Designing a minibinder against a Saccharopolyspora GAF domain

The target was a GAF domain-containing protein from Saccharopolyspora, possibly just one domain of it. Its site was a largely helical surface rich in leucine, bordered by charged side chains and adjoining a loop and a strand.

The target sequence was: MAAVVDCSALLRAAAPEAASAGVVVVTGGEPDLRCCTDRRARQLDLVQFLLGSGPCVEAARGCTARANTTEIRTHWPDFALCARTLHVHSFLCAPLLLDDEVVATLDLYGDRSYAFDRIDEHRMAGLAGAATAALRRGAAPLAPPRRRRTLR

The starting design, a 75-residue minibinder with two helices joined by a loop, was: GPEELRRRKNEAWGAALPIIREKLAAYVEAQRRQGPDPEPSPPIIELFEQATDQLDRAHELFGQLREALRREAAQ

Predicted structure:
Amino acid sequence: MAAVVDCSALLRAAAPEAASAGVVVVTGGEPDLRCCTDRRARQLDLVQFLLGSGPCVEAARGCTARANTTEIRTHWPDFALCARTLHVHSFLCAPLLLDDEVVATLDLYGDRSYAFDRIDEHRMAGLAGAATAALRRGAAPLAPPRRRRTLR
Amino acid sequence: GPEELRRRKNEAWGAALPIIREKLAAYVEAQRRQGPDPEPSPPIIELFEQATDQLDRAHELFGQLREALRREAAQ
């Protein structure tokens, strides 16, 4: 059974500005990293939930957080130390919604400041929608998935 | 099923989280003592790697557990 394989590939193709990216499901009491492009994305996502602080935690509360190094140091100083060690300088984290409930976060991390200036609200909504659709396909295998007969 | 998976994940996180949090706190304190905005020194990087290596192992275990329970439910 495939988990969220398409989500990782989607992230790499759709957000080339992100040096690292991940998707964390937040409905289960503990964060569940379902998709990441690399180890750094995993570290960044999970460290924020352990600290209880960071743009990914803000997104889990329903608020898109867009930040560069200066904003991270101001708003989330403990996380900023971790981000510095991981050489990440820009952040875009957004809630993924199902029926108006936050079910996950989409988290983008850049190697330079202002990496996500070209990701406007329309493009972000498209990325969020695609990630949400991918999560739905992999969330609950109640019956064997019927992927498509033509691609087999 | 899904309730059992969640319970087992919560138990494993509960055992691992205090240890990982303690190592992250040690890292944060050590980095702050270096003063404003210095590059982290190798010993400080090692503290961070100790914490995140444990986090990686916990996350990998949770993935394996989820997959095993899914295979069990599919039988």
């Amino acid at each position: 059974m495939a988990a969220v394989v398409d989500c990782s590939a989607l992230l790499r193709a759709a957000a080339p500005e992100a040096a690292s990216a991940g998707v964390v499901v937040v409905t289960g009491g503990e964060p569940d990293l379902r998709c990441c492009t690399d180890r750094r994305a995993r570290q960044l996502d999970l460290v924020q939930f352990l600290l209880g602080s960071g743009p990914c935690v803000e997104a889990a509360r329903g608020c898109t957080a867009r930040a560069n190094t200066t904003e991270i140091r101001t708003h989330w100083p403990d996380f900023a130390l971790c981000a510095r060690t991981l050489h990440v300088h820009s952040f875009l984290c957004a809630p993924l919604l199902l029926d108006d409930e936050v079910v996950a976060t989409l988290d983008l991390y850049g190697d330079r400041s202002y990496a996500f200036d070209r990701i406007d609200e329309h493009r972000m909504a498209g990325l969020a929608g695609a990630a949400t659709a991918a999560l739905r396909r992999g969330a609950a295998p109640l019956a064997p998935p019927r992927r498509r007969r033509t691609l087999r | 099923g899904p309730e059992e998976l969640r319970r087992r994940k919560n138990e494993a996180w509960g055992a691992a989280l205090p240890i990982i949090r303690e190592k992250l706190a040690a890292y944060v304190e050590a980095q702050r003592r270096q003063g404003p905005d210095p590059e982290p020194s190798p010993p400080i990087i090692e503290l961070f790697e100790q914490a995140t290596d444990q986090l990686d192992r916990a996350h990998e275990l949770f993935g394996q557990l989820r997959e095993a329970l899914r295979r069990e439910a599919a039988q």

On the target, Leu46, Val47, Leu50, Leu81, Cys82 and Leu86 offered nonpolar surface. Around them lay the basic Arg34, Arg39, Arg42 and Arg84 and the acidic Glu30, Asp32 and Asp78. All structures and binding effects described here were predicted by computation, and none was measured. Each variant was made from the best design so far, the incumbent, and compared with it.

1. Tyr27→His, in the binder's first helix, was predicted to be deleterious. The tyrosine had rested against the target's Leu81 and Cys82, with hydrogen bonds to the Leu81 backbone and to Thr85. With histidine, the binder could not be placed reliably, so there were no new contacts to interpret. A smaller, more polar ring may have been a poor cover for this nonpolar patch. The starting design remained the incumbent.

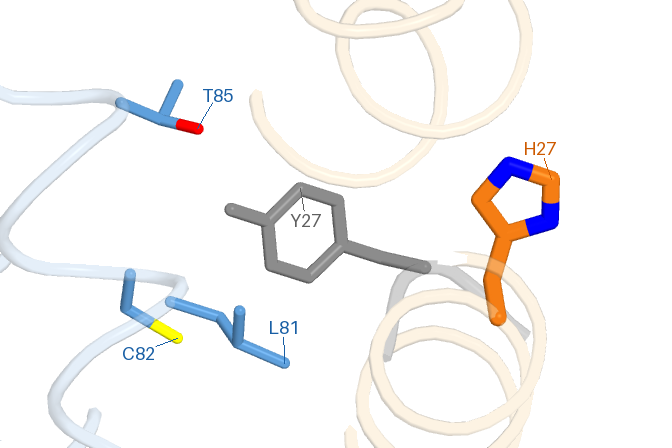
Tyr27→His is laid onto the earlier pose, with the old side chain in gray, the new one in orange, and target residues Leu81, Cys82 and Thr85 in blue. In every panel, a dashed line is a polar contact in that particular model; some don't hold up in repeat predictions, and the text doesn't count them.

2. Glu39→Ile, in the binder's loop, was predicted to be neutral. A salt bridge to the target's Arg84 gave way to a glancing contact, the binder shifted, and its Val28 came away from the target's Leu81. The charge pair apparently contributed little, as is common where water competes for both partners. Glutamate was kept.

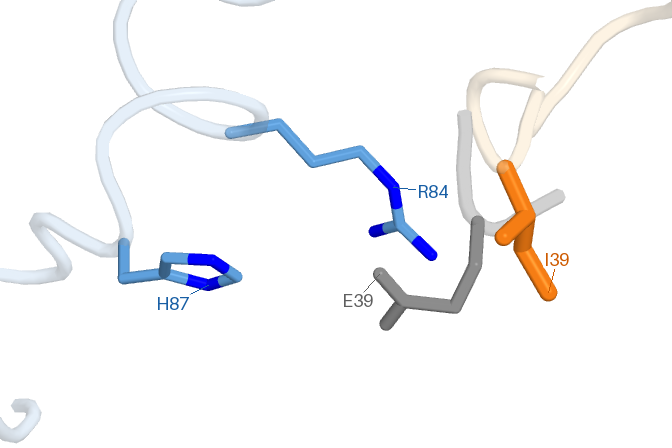
Glu39→Ile is shown with the target's Arg84 and His87.

3. Asn10→Tyr/Arg21→Glu/Leu55→Asn was expected to give a much weaker binder. In the first helix, Asn10 had only grazed the target's Glu30, while Arg21 had hydrogen-bonded to the backbone of the target's Leu50. Leu55, in the second helix, had lain against the target's Leu46 and Leu50. No dependable arrangement emerged for the variant. Putting an amide against leucines was plausibly costly, as was removing a hydrogen-bond donor, but the effects could not be separated. All three substitutions were dropped.

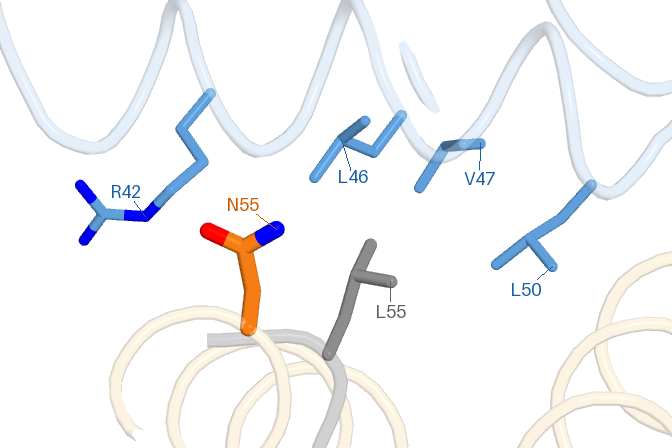
Leu55→Asn is overlaid on the earlier pose beside the target's Arg42, Leu46, Val47 and Leu50.

4. Tyr27→Phe was predicted to be beneficial. Removing the hydroxyl ended the hydrogen bonds to the target's Leu81 backbone and Thr85, but the ring still sat against Leu81 and Cys82. Together with the histidine result, this suggested that the position's value lay in its nonpolar ring. A hydroxyl must shed water to enter an interface, and its new bonds may not have repaid that cost. This variant became the incumbent.

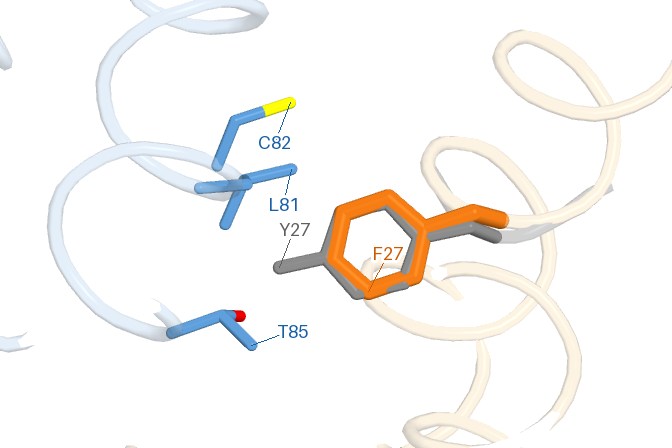
Tyr27→Phe appears with the target's Leu81, Cys82 and Thr85.

5. Arg66→Phe, late in the second helix, was predicted to be harmful. Arginine had formed a salt bridge with the target's Asp32, although it also lay near the positive charge of the target's Arg34. Phenylalanine removed both attraction and repulsion and simply leaned on Asp32. A ring is a poor partner for a carboxylate, and the bridge seemed worth the nearby like charge. Arg66 stayed.

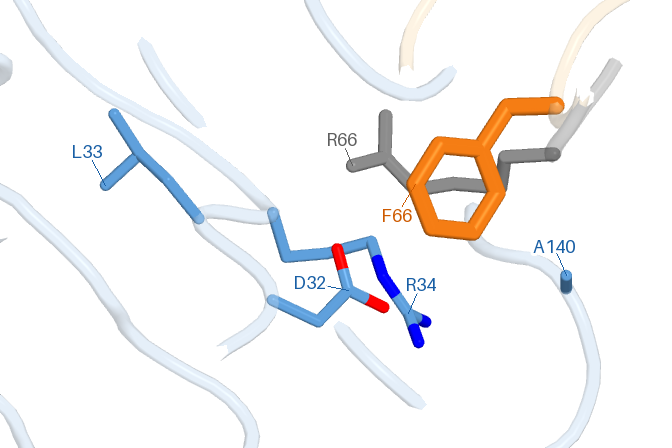
Arg66→Phe is drawn with the target's Asp32, Leu33, Arg34 and Ala140.

6. With Asn10→Gln, the binder was expected to be neither stronger nor weaker. Both amides only brushed the target's Glu30 from the first helix, so the extra methylene gained no useful contact. The incumbent was unchanged.

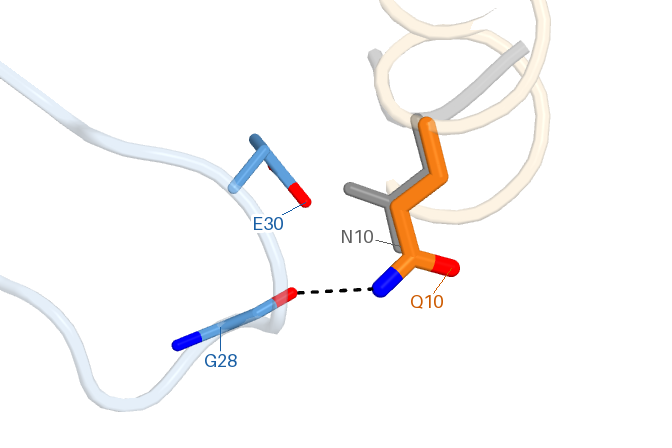
Asn10→Gln is shown near the target's Gly28 and Glu30.

7. Pro38→Val, in the loop, was predicted to be helpful. The proline's backbone had hydrogen-bonded to the target's Arg84, whereas valine made only slight contact with that residue. The contacts did not explain the gain, though release from proline's constraint may have let the loop settle differently. Val38 was carried forward alongside Phe27.

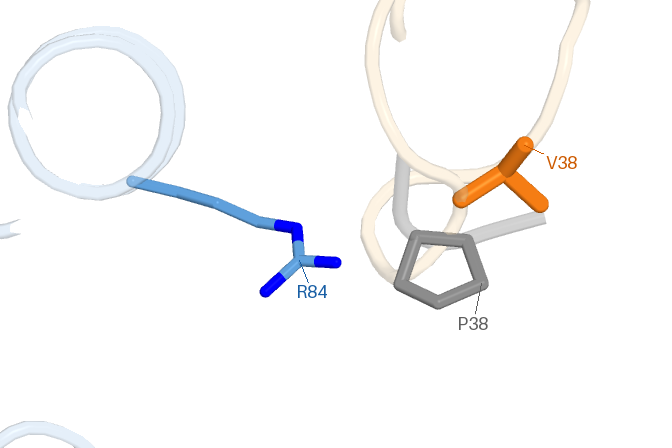
Pro38→Val is shown beside the target's Arg84.

8. Leu24→Arg/Phe62→Met/Arg66→Ser was predicted to be strongly deleterious. Leu24, in the first helix, had touched the target's Val47. In the second, Phe62 had rested on the target's Asp32, while Arg66 paired with that aspartate and lay along the target's Arg34. The variant's position on the target was too uncertain to read. A charge introduced at a nonpolar surface and a lost salt bridge were both plausible causes, but neither was isolated. The incumbent stood.

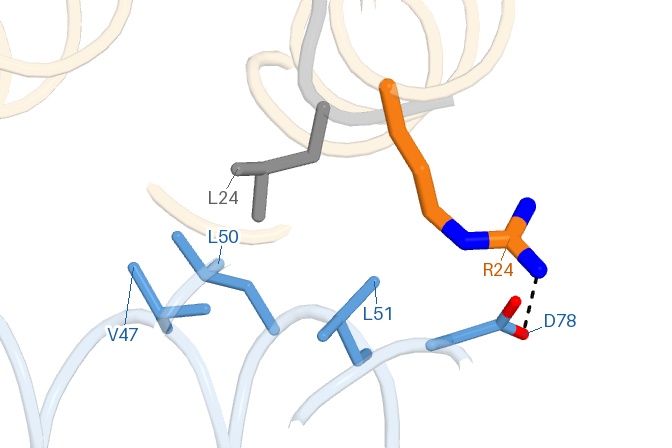
Leu24→Arg is drawn among the target's Val47, Leu50, Leu51 and Asp78.

9. Glu49→Tyr, in the second helix, was predicted to be harmless, but no improvement. The salt bridge to the target's Arg39 disappeared, and tyrosine found no lasting partner. The binder's Thr52 and His59 also lost hydrogen bonds to the target's Gln43 and Leu33 backbone, respectively. Meanwhile, the binder's backbone at Pro36 and Val38 bonded to the target's Arg84, and its Ile45 met the target's Thr85. Gains and losses may have cancelled, and Glu49 was retained.

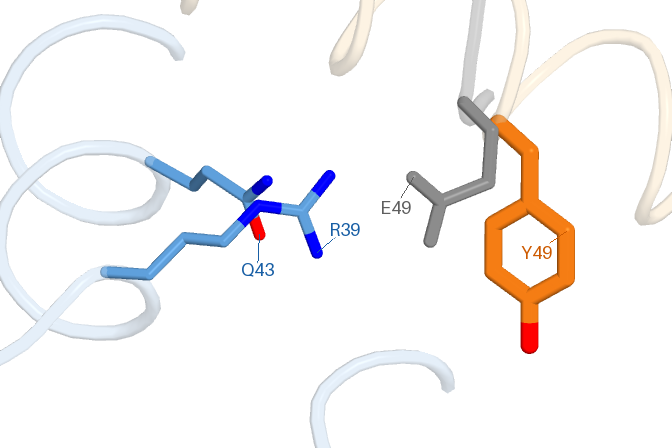
Glu49→Tyr appears with the target's Arg39 and Gln43.

10. Arg70→Met, near the end of the second helix, was predicted to be neutral. Either side chain lay against the target's Ala139, suggesting that this peripheral contact did not depend on charge. The substitution was not adopted.

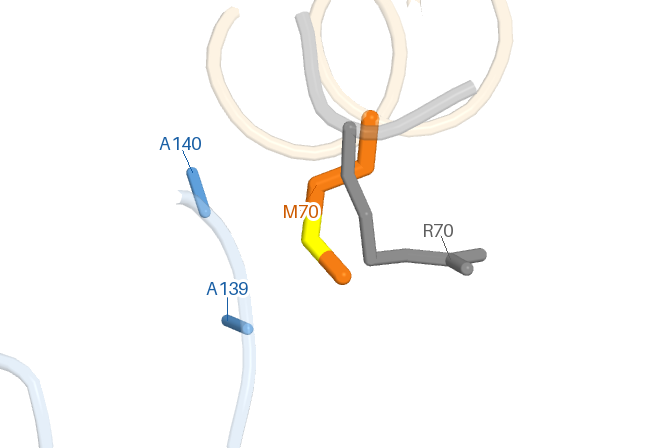
Arg70→Met is shown next to the target's Ala139 and Ala140.

11. The Phe62→Arg variant was expected to be a stronger binder. Where the ring had merely rested on the target's Asp32, arginine made a salt bridge, which probably suited this acidic edge better. The binder's Trp13 gained a hydrogen bond to the target's Pro31 backbone and contact with Leu46, and the binder's Pro36 backbone bonded to the target's Arg84. In exchange, the binder's Thr52 lost its hydrogen bond to the target's Gln43, and its His59 left Leu46. Arg62 joined the incumbent.

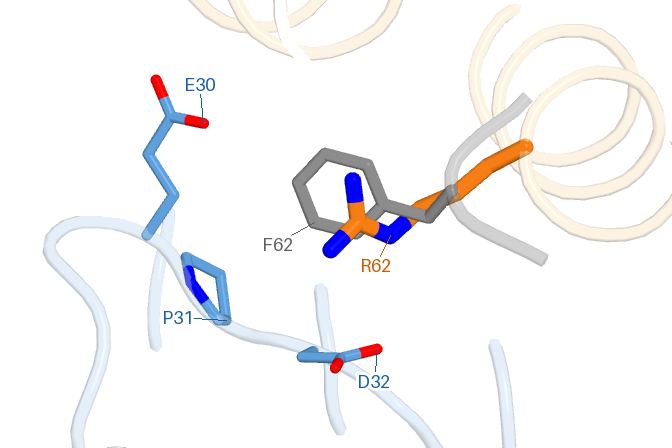
Phe62→Arg is drawn with the target's Glu30, Pro31 and Asp32.

12. Leu17→Ile/Phe27→Glu/Arg32→Lys, all in the first helix, was predicted to be harmful. Leu17 had contacted the target's Glu30 and Leu50, but isoleucine scarcely reached Leu50. Glu27 gave up the ring's hold on the target's Leu81 and Cys82, while Lys32 preserved a salt bridge to the target's Asp78. The binder shifted, its Trp13 moving from the target's Glu30 toward Leu50. Loss of the nonpolar ring fitted the earlier results at position 27, though it could not be blamed alone. None of the three was kept.

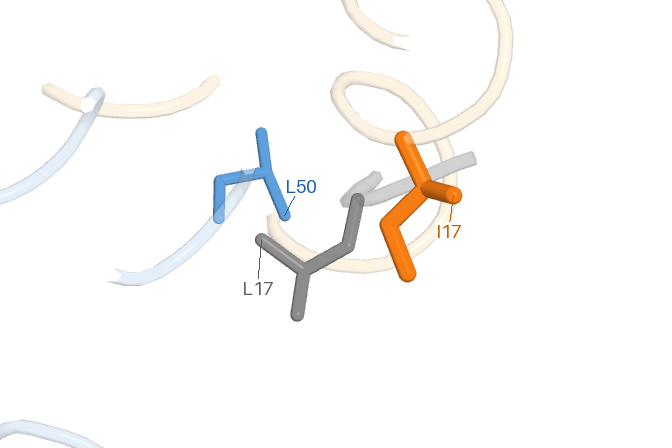
Leu17→Ile is shown by the target's Leu50, with the old binder laid onto the new pose.

13. Val38→Gln was predicted to be neutral. In the incumbent as now modelled, this loop residue hydrogen-bonded to the target's Arg84 through its backbone, and glutamine did the same. A main-chain contact could explain why such different side chains served equally well. Valine stayed.

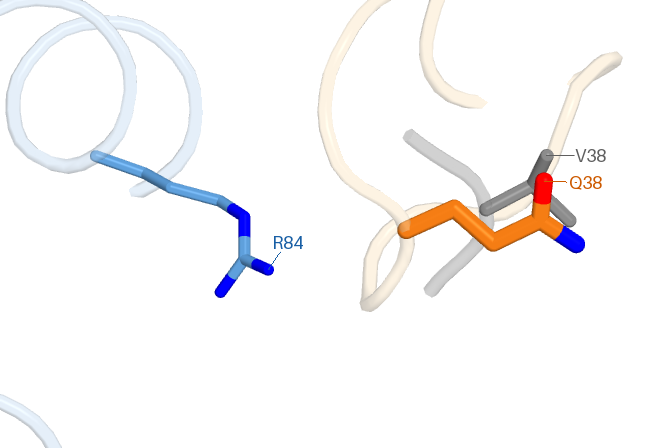
Val38→Gln appears beside the target's Arg84.

14. Ile20→Met/Leu24→Ile/Gln34→His, in the first helix, was expected to produce a much stronger binder. Ile20 had touched the target's Leu50, and the longer methionine reached both Leu50 and Cys82. Position 24 exchanged the target's Val47 and Leu50 for Leu51, Asp78 and Cys82. Position 34 had no persistent contact before or after. As the binder shifted, its Trp13 left the target's Glu30 and settled against Pro31 and Phe49, and its Lys9 formed a salt bridge with Glu30. A better fit across the nonpolar surface was a likely explanation, but the credit belonged to the set. All three were carried forward.

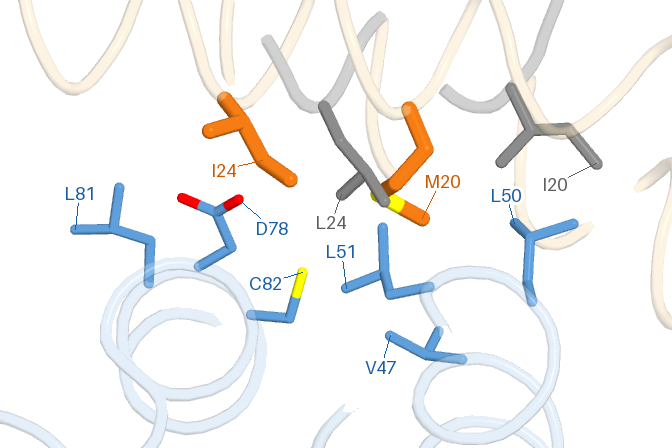
Leu24→Ile and Ile20→Met are shown with the target's Val47, Leu50, Leu51, Asp78, Leu81 and Cys82, the old binder laid onto the new pose.

15. Met20→Gln was predicted to be deleterious. Glutamine, similar in length but polar, kept neither of methionine's contacts with the target's Leu50 and Cys82. The binder moved, and its Trp13 withdrew from the target's Leu46, Phe49 and Leu50 toward Glu30. Since isoleucine had also engaged Leu50, position 20 appeared to need nonpolar character, and length alone did not suffice. Methionine was retained.

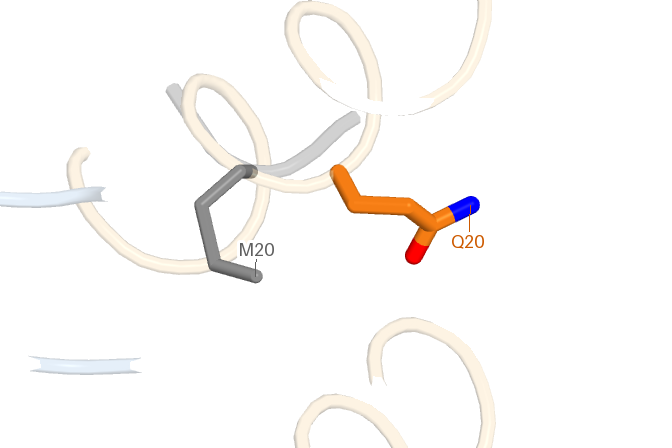
Met20→Gln is shown with the old binder laid onto the new pose and no target residue near enough to draw.

16. Lys9→Pro, in the first helix, was predicted to be severely harmful. The salt bridge to the target's Glu30 vanished, and proline made no stable contact in its place. In the shifted complex, the binder's Trp13 lost the target's Phe49 and Leu50, and its Ala16 also parted from Leu50. Proline lacks the backbone hydrogen that a helix relies on, so distortion may have compounded the loss of charge. Lys9 was kept.

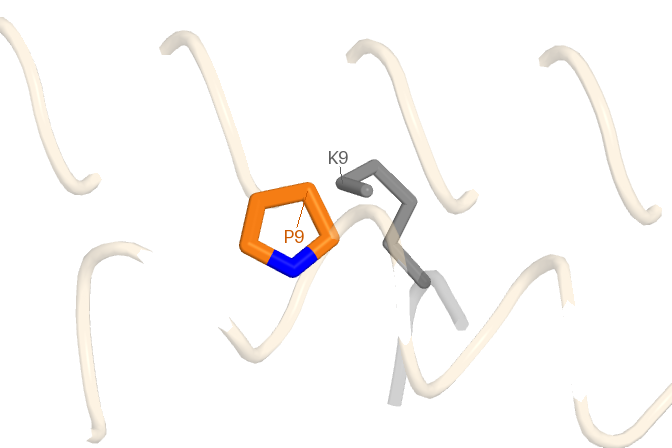
Lys9→Pro is shown with the old binder overlaid on the new pose and no target residue within drawing range.

The best design overall was variant 14, which carried Ile20→Met/Leu24→Ile/Tyr27→Phe/Gln34→His/Pro38→Val/Phe62→Arg. Its interface was modelled with confidence, and it was expected to be a much stronger binder than the starting design.

Its sequence was: GPEELRRRKNEAWGAALPIMREKIAAFVEAQRRHGPDVEPSPPIIELFEQATDQLDRAHELRGQLREALRREAAQ

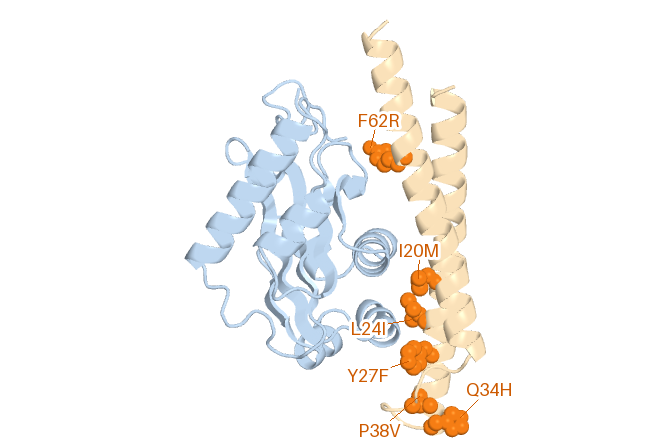
The whole final complex is shown with the target in pale blue, the binder in pale orange, and the side chains that differ from the start as orange spheres.

What, then, did this target want from a binder? The predictions favored a continuous nonpolar center. The binder's Trp13, Ala16, Leu17, Met20 and Leu55 gathered around the target's Leu50, while its Met20, Ile24 and Phe48 covered the target's Cys82. At binder position 27, beside the target's Leu81, a plain aromatic ring did best of the side chains tried.

Around that center, the predictions favored complementary charge, most clearly with the binder's Lys9, Arg62 and Arg66 facing the target's Glu30 and Asp32. The binder's Asp53 and Asp56 paired with the target's Arg39, and Asp56 also with Arg42, though neither aspartate was varied. The binder's loop held the target's Arg84 through the backbone of residues 36 to 38, and valine or glutamine served at position 38. Single substitutions at binder positions 10, 39, 49 and 70 made little difference. The changes to avoid, on this computed evidence, were polar or charged side chains in the nonpolar center, phenylalanine in place of arginine opposite the target's Asp32, and proline at position 9 in the binder's first helix.